# Mutating a nanobody against an N-acetyltransferase

The target was an N-acetyltransferase from the Terrabacteria group, possibly a single domain of it.

Target sequence: MNEIIALQKYENEAQLAKELIRGFWLAHGDYVITDEEAAENLAAWTDKGHVFYFILKEEIPIGFVHLGSRGAEVDWIEDLFVLPEYQGNGYGSHAIALVEAR

Starting nanobody, numbered sequentially along the chain: QVQLVESGGGSVQAGGSLRLSCAASGTTSSIKAYGWFRQAPGKEREGVAALQTKNGRTYYADSVKGRFTVSLDNAKNTVYLQMNSLKPEDTALYYCAAALELSPFWDEPRKYDYWGQGTQVTVSA

Predicted starting complex, target first:
Amino acid sequence: MNEIIALQKYENEAQLAKELIRGFWLAHGDYVITDEEAAENLAAWTDKGHVFYFILKEEIPIGFVHLGSRGAEVDWIEDLFVLPEYQGNGYGSHAIALVEAR
Amino acid sequence: QVQLVESGGGSVQAGGSLRLSCAASGTTSSIKAYGWFRQAPGKEREGVAALQTKNGRTYYADSVKGRFTVSLDNAKNTVYLQMNSLKPEDTALYYCAAALELSPFWDEPRKYDYWGQGTQVTVSA
């Protein structure tokens, strides 16, 4: 299998991150959030004590992992999302393994 | 830090009504959502209702939809749970919770950062 899953830490890709966050809310909350609401999520998820990773499949963004902390380390998986068209392929599990291997 | 104090619990006969209050104090401007949870003896804590503070969007468990209403008085930093048409199965310790982040998982206790001590609601047949 030549498919490669990688994690890319969020820096300034706000529009991409918000689009994935909107997809997450639709999938799990059955609700289309506004741009402002998505921005608030992104801000909270990239603030101190949090890390946002894009999940990339061969450099294509297919989802995200949001980490938080319960102690000194930012190592708690708070949220995991893979776009519906990429689900069922083990990509979410692969992303978790990459977080654990950090 | 946020402190939450519930009140308004009590005993009522089936078909009756109660209104629970949850007074929030501290850094309340940081709260993005309030949730009401309940726990009956021998059962898991379950989500009852939630409200997002900015847009007023509400969520309800299917078992309470149409009977319970969550609302917020921003001026008093107080969230309410109006419980109508109460049934014996609504008997539980009711908790108020506050979240610092928006989440589509409104009914998951792990998504809430602050918790009250609970107020008892008892509904007799």

All structures here were computed rather than measured, and each change in binding reflects how a structure prediction model rated that variant's interface.

## Step 1: L102->P, R110->W and K111->R

All three mutations fell in the nanobody's CDR3. L102 lay against the target's W25 and made a backbone hydrogen bond to its N41. R110 and K111 both hydrogen-bonded to the backbone of target E78, and formed salt bridges with E78 and D79, respectively.

Computed binding went up, and this became the best design so far. P102 rested on W25 and N41, W110 lay against E78, and R111 preserved the lysine's interactions. Elsewhere, the binder's D113 gained a salt bridge with target R70. Proline may have stiffened the loop in a useful shape, though no mutation could be credited alone.

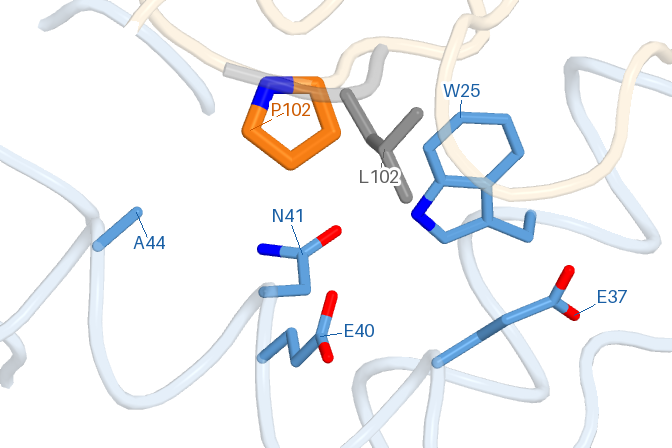
L102->P is shown near target W25, E40 and N41, with the old side chain gray, the new one orange and target residues blue. These views use one predicted model apiece and draw its polar contacts as dashes; a bond that most other predictions lack is treated as absent in the text.

## Step 2: Q52->R and K54->S

In CDR2, Q52 touched the target's W25, while K54 formed salt bridges with its E36 and E40.

The pair raised computed binding and was carried forward. R52 kept the W25 contact, lay along E37, hydrogen-bonded to that residue's backbone and formed a salt bridge with E40. S54 hydrogen-bonded to E40, and the binder's R57 gained a salt bridge with E37. Arginine probably suited this spot because it could both cover an aromatic ring and reach an acidic helix.

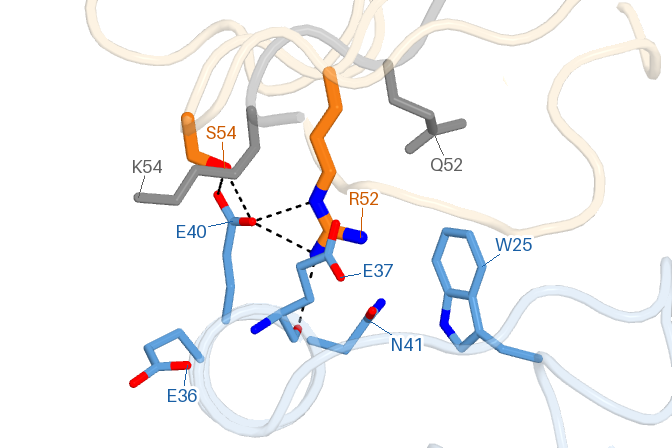
Q52->R and K54->S are shown with target W25, E36, E37 and E40.

## Step 3: R52->Y and N55->Y

The binder's R52 linked target W25, E37 and E40, and nearby N55 hydrogen-bonded to E37.

With two tyrosines, computed binding went down, and both were discarded. Y52 retained only W25, while Y55 leaned on target E36 and E37 without the hydrogen bond. Trading charged and polar interactions for ring contacts was likely a poor exchange on so acidic a surface.

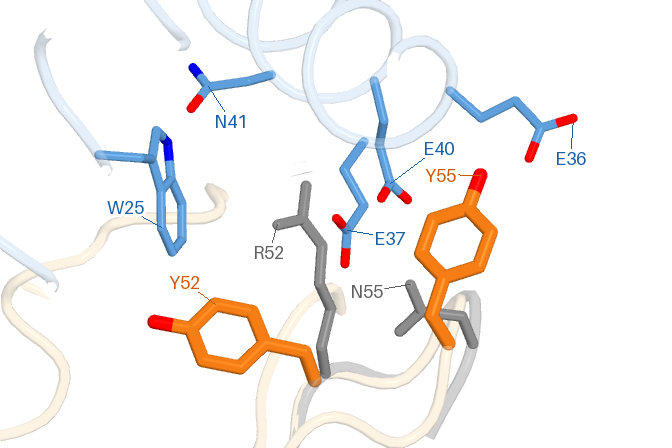
R52->Y and N55->Y appear beside target W25, E36, E37 and E40.

## Step 4: R52->Y and P102->E

Tyrosine again replaced R52 and its links to target W25, E37 and E40. In CDR3, P102 sat against W25 and E40, its backbone bonded to target N41.

Computed binding fell steeply, and the step 2 design stayed in place. The model could not dock the variant reliably, so there were no new contacts to read. Removing a positive charge and adding a negative one near E40 plausibly made the surfaces repel.

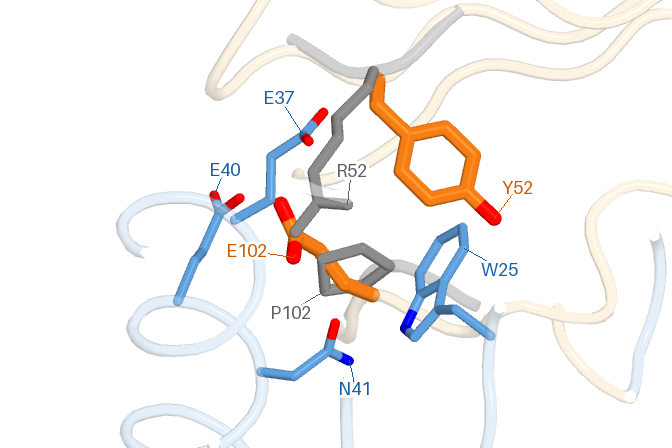
R52->Y and P102->E are laid onto the earlier design's pose, near target W25, E37, E40 and N41.

## Step 5: N55->S, R57->N and F105->P

In CDR2, N55 hydrogen-bonded to target E37 and R57 formed a salt bridge with it. In CDR3, F105 lay against the target's F24 and H28.

This combination lowered computed binding and was set aside. S55 and N57 both hydrogen-bonded to E37, but the salt bridge was gone and P105 had no lasting hold on the target. Losing either the charge pair or the aromatic contact could explain the decline.

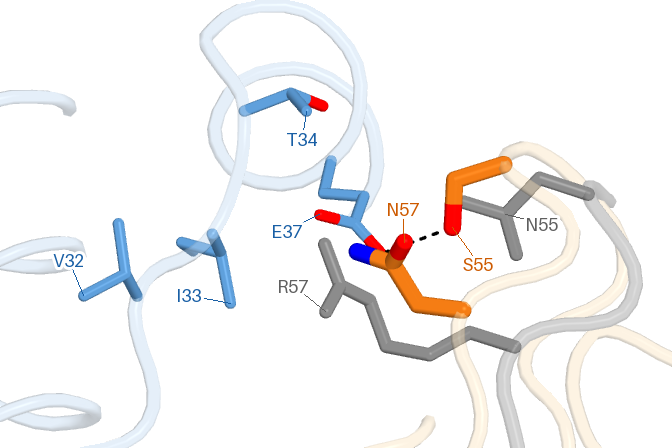
R57->N and N55->S are shown with target V32, I33, T34 and E37.

## Step 6: R57->D, E101->D and P104->S

R57 paired with target E37. The binder's E101 hydrogen-bonded to target W45, close to the like charges of E78 and D79, and P104 nestled among target F24, W25, H28 and Y31.

Computed binding dropped sharply, leaving the best design so far unchanged. The placement was too uncertain to interpret. D57 would presumably have faced E37 with a like charge, and serine would have offered the aromatic cluster little nonpolar surface.

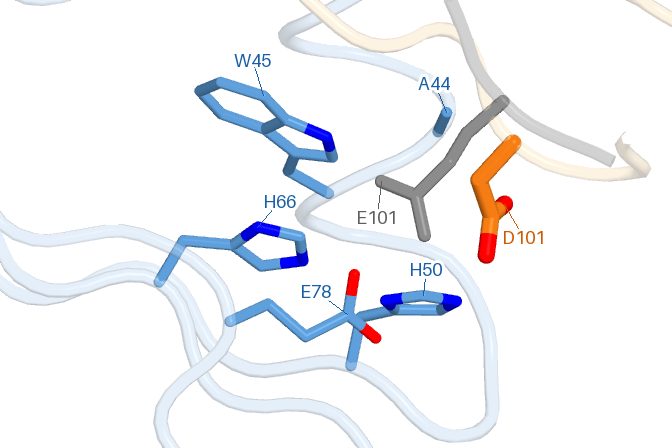
E101->D is laid onto the earlier design's pose, near target W45, H50 and E78.

## Step 7: S103->W and P104->M

At the tip of CDR3, S103 only grazed target W25, while P104 contacted the aromatic cluster of F24, W25, H28 and Y31.

Computed binding went down a long way, and neither mutation was kept. No dependable complex emerged. Larger hydrophobic side chains may have crowded the site, or the loop may have needed proline's rigidity.

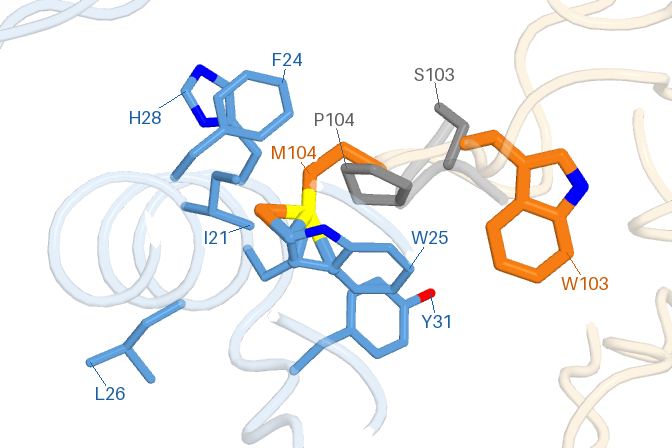
P104->M and S103->W appear among target F24, W25, H28 and Y31.

## Step 8: S54->Y, Y59->G and S103->K

In CDR2, S54 hydrogen-bonded to target E40, and Y59 rested against target W25 and Y31. In CDR3, S103 brushed W25.

The result was a large fall in computed binding, so the variant was dropped. Its position on the target was unresolved. Glycine removed an aromatic side chain while two small serines became bulky, and any of these changes could have spoiled the fit.

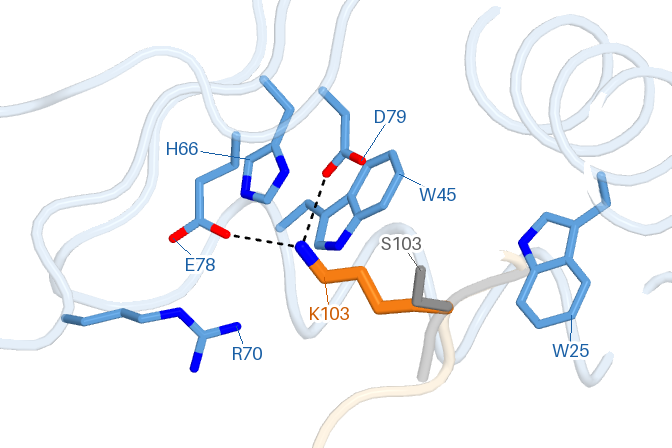
S103->K is shown with target W25, W45, E78 and D79.

## Step 9: E101->S and S103->V

The binder's E101 bonded to target W45 while sitting near the acidic E78 and D79. S103 made only glancing contact with target W25.

Computed binding declined heavily, and the step 2 design remained. The model found no convincing arrangement. Any relief of repulsion was perhaps outweighed by the lost hydrogen bond, or by a branched valine in a tight turn.

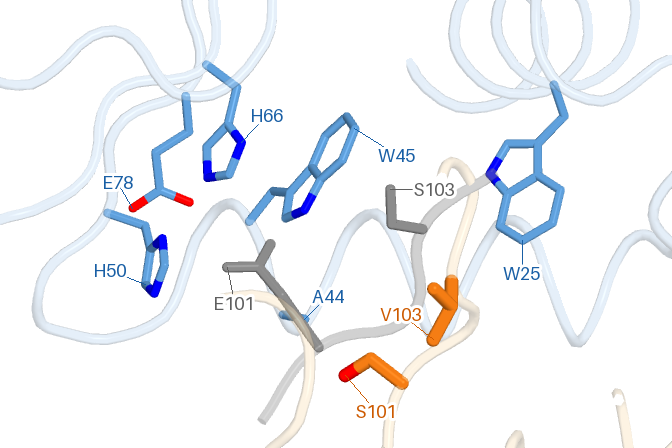
E101->S and S103->V appear near target W25, W45, H50 and E78.

## Step 10: Y59->F and S103->R

The binder's Y59 touched target W25 and Y31, and S103 skimmed W25.

These mutations sent computed binding far down and were not retained. Again the docking was unreliable. Since phenylalanine kept the ring, suspicion fell mainly on arginine. Tryptophan, lysine, valine and arginine at 103 had all accompanied large losses, suggesting a need for a small residue, although none was tested alone.

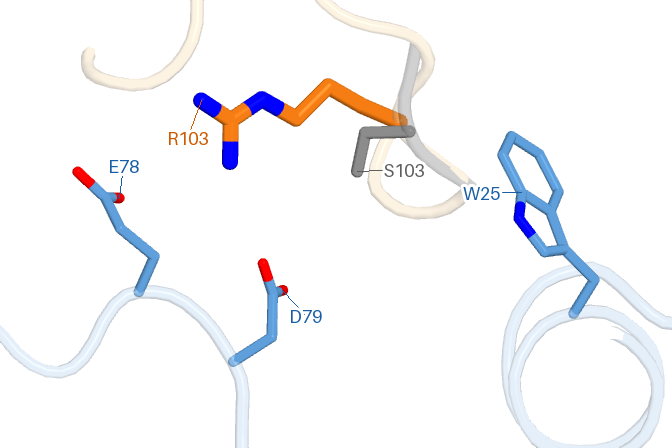
S103->R is shown near target W25, E78 and D79.

## Step 11: N55->S and P109->E

N55 in CDR2 hydrogen-bonded to target E37, whereas P109 in CDR3 had no persistent contact with the target.

Computed binding rose, making this the best design so far. S55 kept the hydrogen bond and also sat snugly against E37, while E109 stayed off the interface. The binder's R57 gained a hydrogen bond to the backbone of target V32, and W110 reached target R70, although the binder's W106 lost a hydrogen bond to target Y31. The smaller serine may have let CDR2 settle closer, but an indirect effect of E109 was also possible. In hindsight, the loss in step 5 probably came from the mutations at 57 or 105.

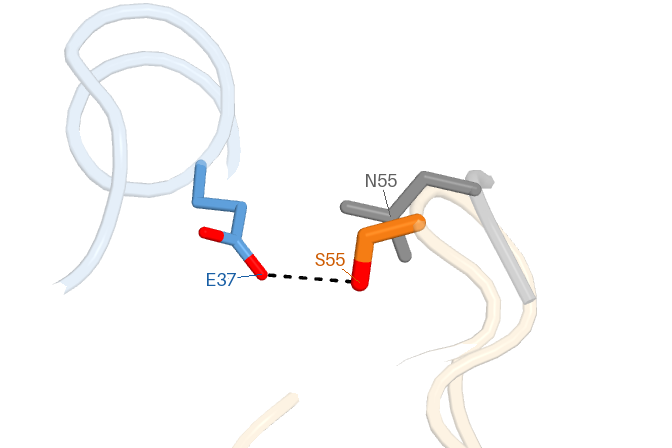
N55->S is shown beside target E37.

## Step 12: R52->K and W110->V

By now R52 formed salt bridges with both target E37 and E40, besides touching W25 and bonding to the E37 backbone. The binder's W110 lay across target R70 and E78.

Computed binding plunged, and the step 11 design stood. No trustworthy pose was obtained. Lysine kept the charge but lacked arginine's flat, multiply bonding tip, and valine offered far less surface than tryptophan, so either could have been responsible.

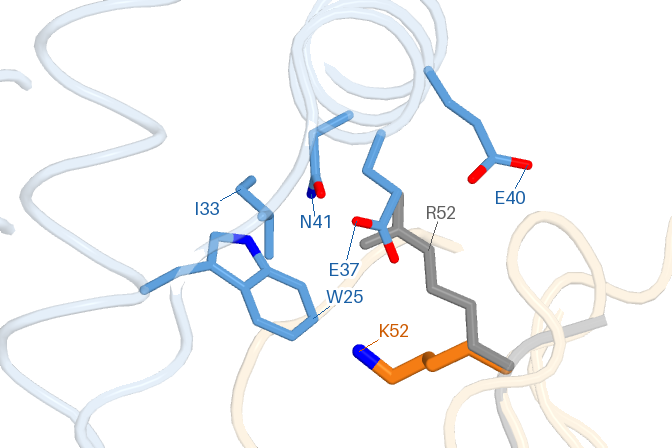
R52->K is laid onto the earlier design's pose, near target W25, E37 and E40.

## Step 13: S55->H and P102->L

S55 touched and hydrogen-bonded to target E37. P102 fitted against target W25, E40 and N41, with a backbone hydrogen bond to N41.

A large decrease in computed binding ruled this pair out. H55 touched E37 without the hydrogen bond, and L102, the starting residue, kept only W25. The binder's R52 also lost its E40 salt bridge and its bond to the E37 backbone. The two larger side chains may have pushed the loops off the acidic helix.

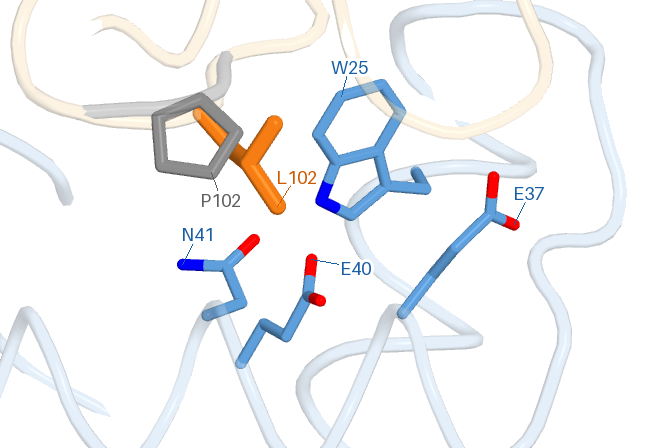
P102->L appears with target W25, E37, E40 and N41.

## Step 14: P104->D and F105->A

The binder's P104 sat among target F24, W25, H28 and Y31, with F105 alongside against F24 and H28.

Computed binding went down drastically, and the variant was abandoned. The model could not settle on a binding mode. Aspartate would have put a charge among the aromatic rings while alanine removed most of the neighboring contact surface, both likely costs.

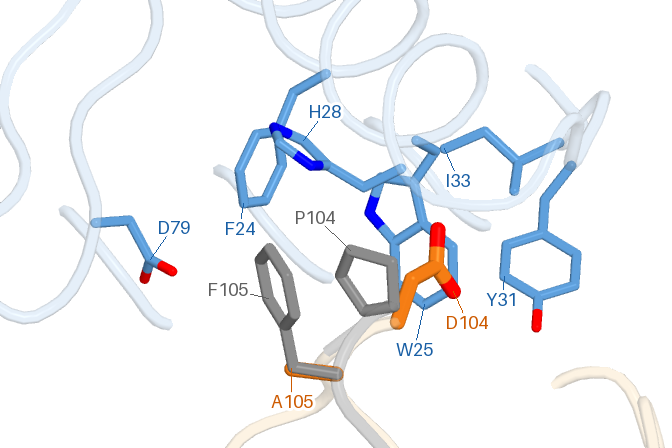
P104->D and F105->A are laid onto the earlier design's pose, near target F24, W25, H28 and Y31.

## Step 15: P104->D and F105->M

Aspartate again replaced P104 at the target's aromatic cluster, while methionine replaced F105, which had touched target F24 and H28.

Here too computed binding fell steeply, and the best design so far was unchanged. The pose remained uncertain. A larger hydrophobic residue at 105 brought no rescue, which pointed toward D104, though both variants also lacked the phenylalanine ring.

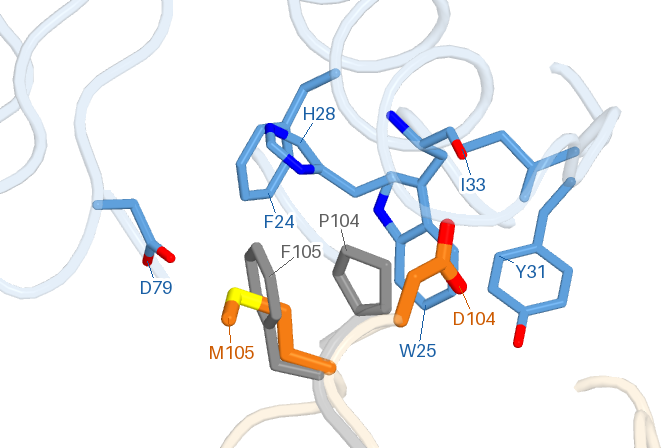
P104->D and F105->M are laid onto the earlier design's pose, near target F24, W25, H28 and Y31.

## Step 16: R52->Y and P102->A

The binder's R52 engaged target W25, E37 and E40, and P102 contacted target W25, E40 and N41.

Computed binding ended up much lower, so neither mutation was adopted. Y52 again held only W25. A102 kept W25 and the backbone bond to N41, but lost proline's close fit against E40 and N41. Both mutations thus loosened contact with the same helix, the likely source of the loss.

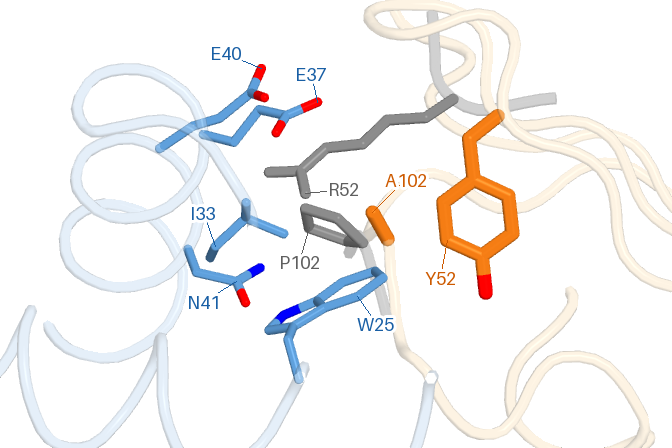
R52->Y and P102->A are shown with target W25, E37, E40 and N41.

## The final design

The overall best came from step 11 and carried Q52->R, K54->S, N55->S, L102->P, P109->E, R110->W and K111->R. Its computed binding was far above that of the starting nanobody, and its interface was confidently predicted.

Final sequence: QVQLVESGGGSVQAGGSLRLSCAASGTTSSIKAYGWFRQAPGKEREGVAALRTSSGRTYYADSVKGRFTVSLDNAKNTVYLQMNSLKPEDTALYYCAAALEPSPFWDEEWRYDYWGQGTQVTVSA

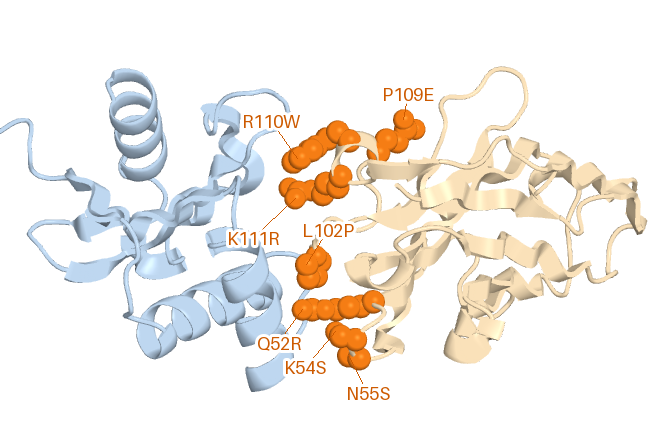
The whole final complex shows the target in pale blue, the binder in pale orange and side chains that differ from the start as orange spheres.

## What the target wants from a binder

Against the target's acidic E37 and E40, the predictions favored arginines at binder positions 52 and 57, with small hydrogen-bonding serines at 54 and 55. Against its aromatic F24, W25, H28 and Y31, they favored the compact, largely nonpolar stretch of P102, S103, P104 and F105, supported by Y59 from CDR2. At the target's R70, E78 and D79, the preferred design offered a broad ring in W110 and complementary charges in R111 and D113. It also kept E101 against target H50, despite the nearby charge of E78.

The predictions disfavored variants that replaced R52, put bulky rings at 54 or 55, enlarged S103, gave up P102, P104 or F105, or added acids facing the acidic helix or aromatic cluster. Because mutations always came in groups, these preferences were inferred from combinations rather than established residue by residue.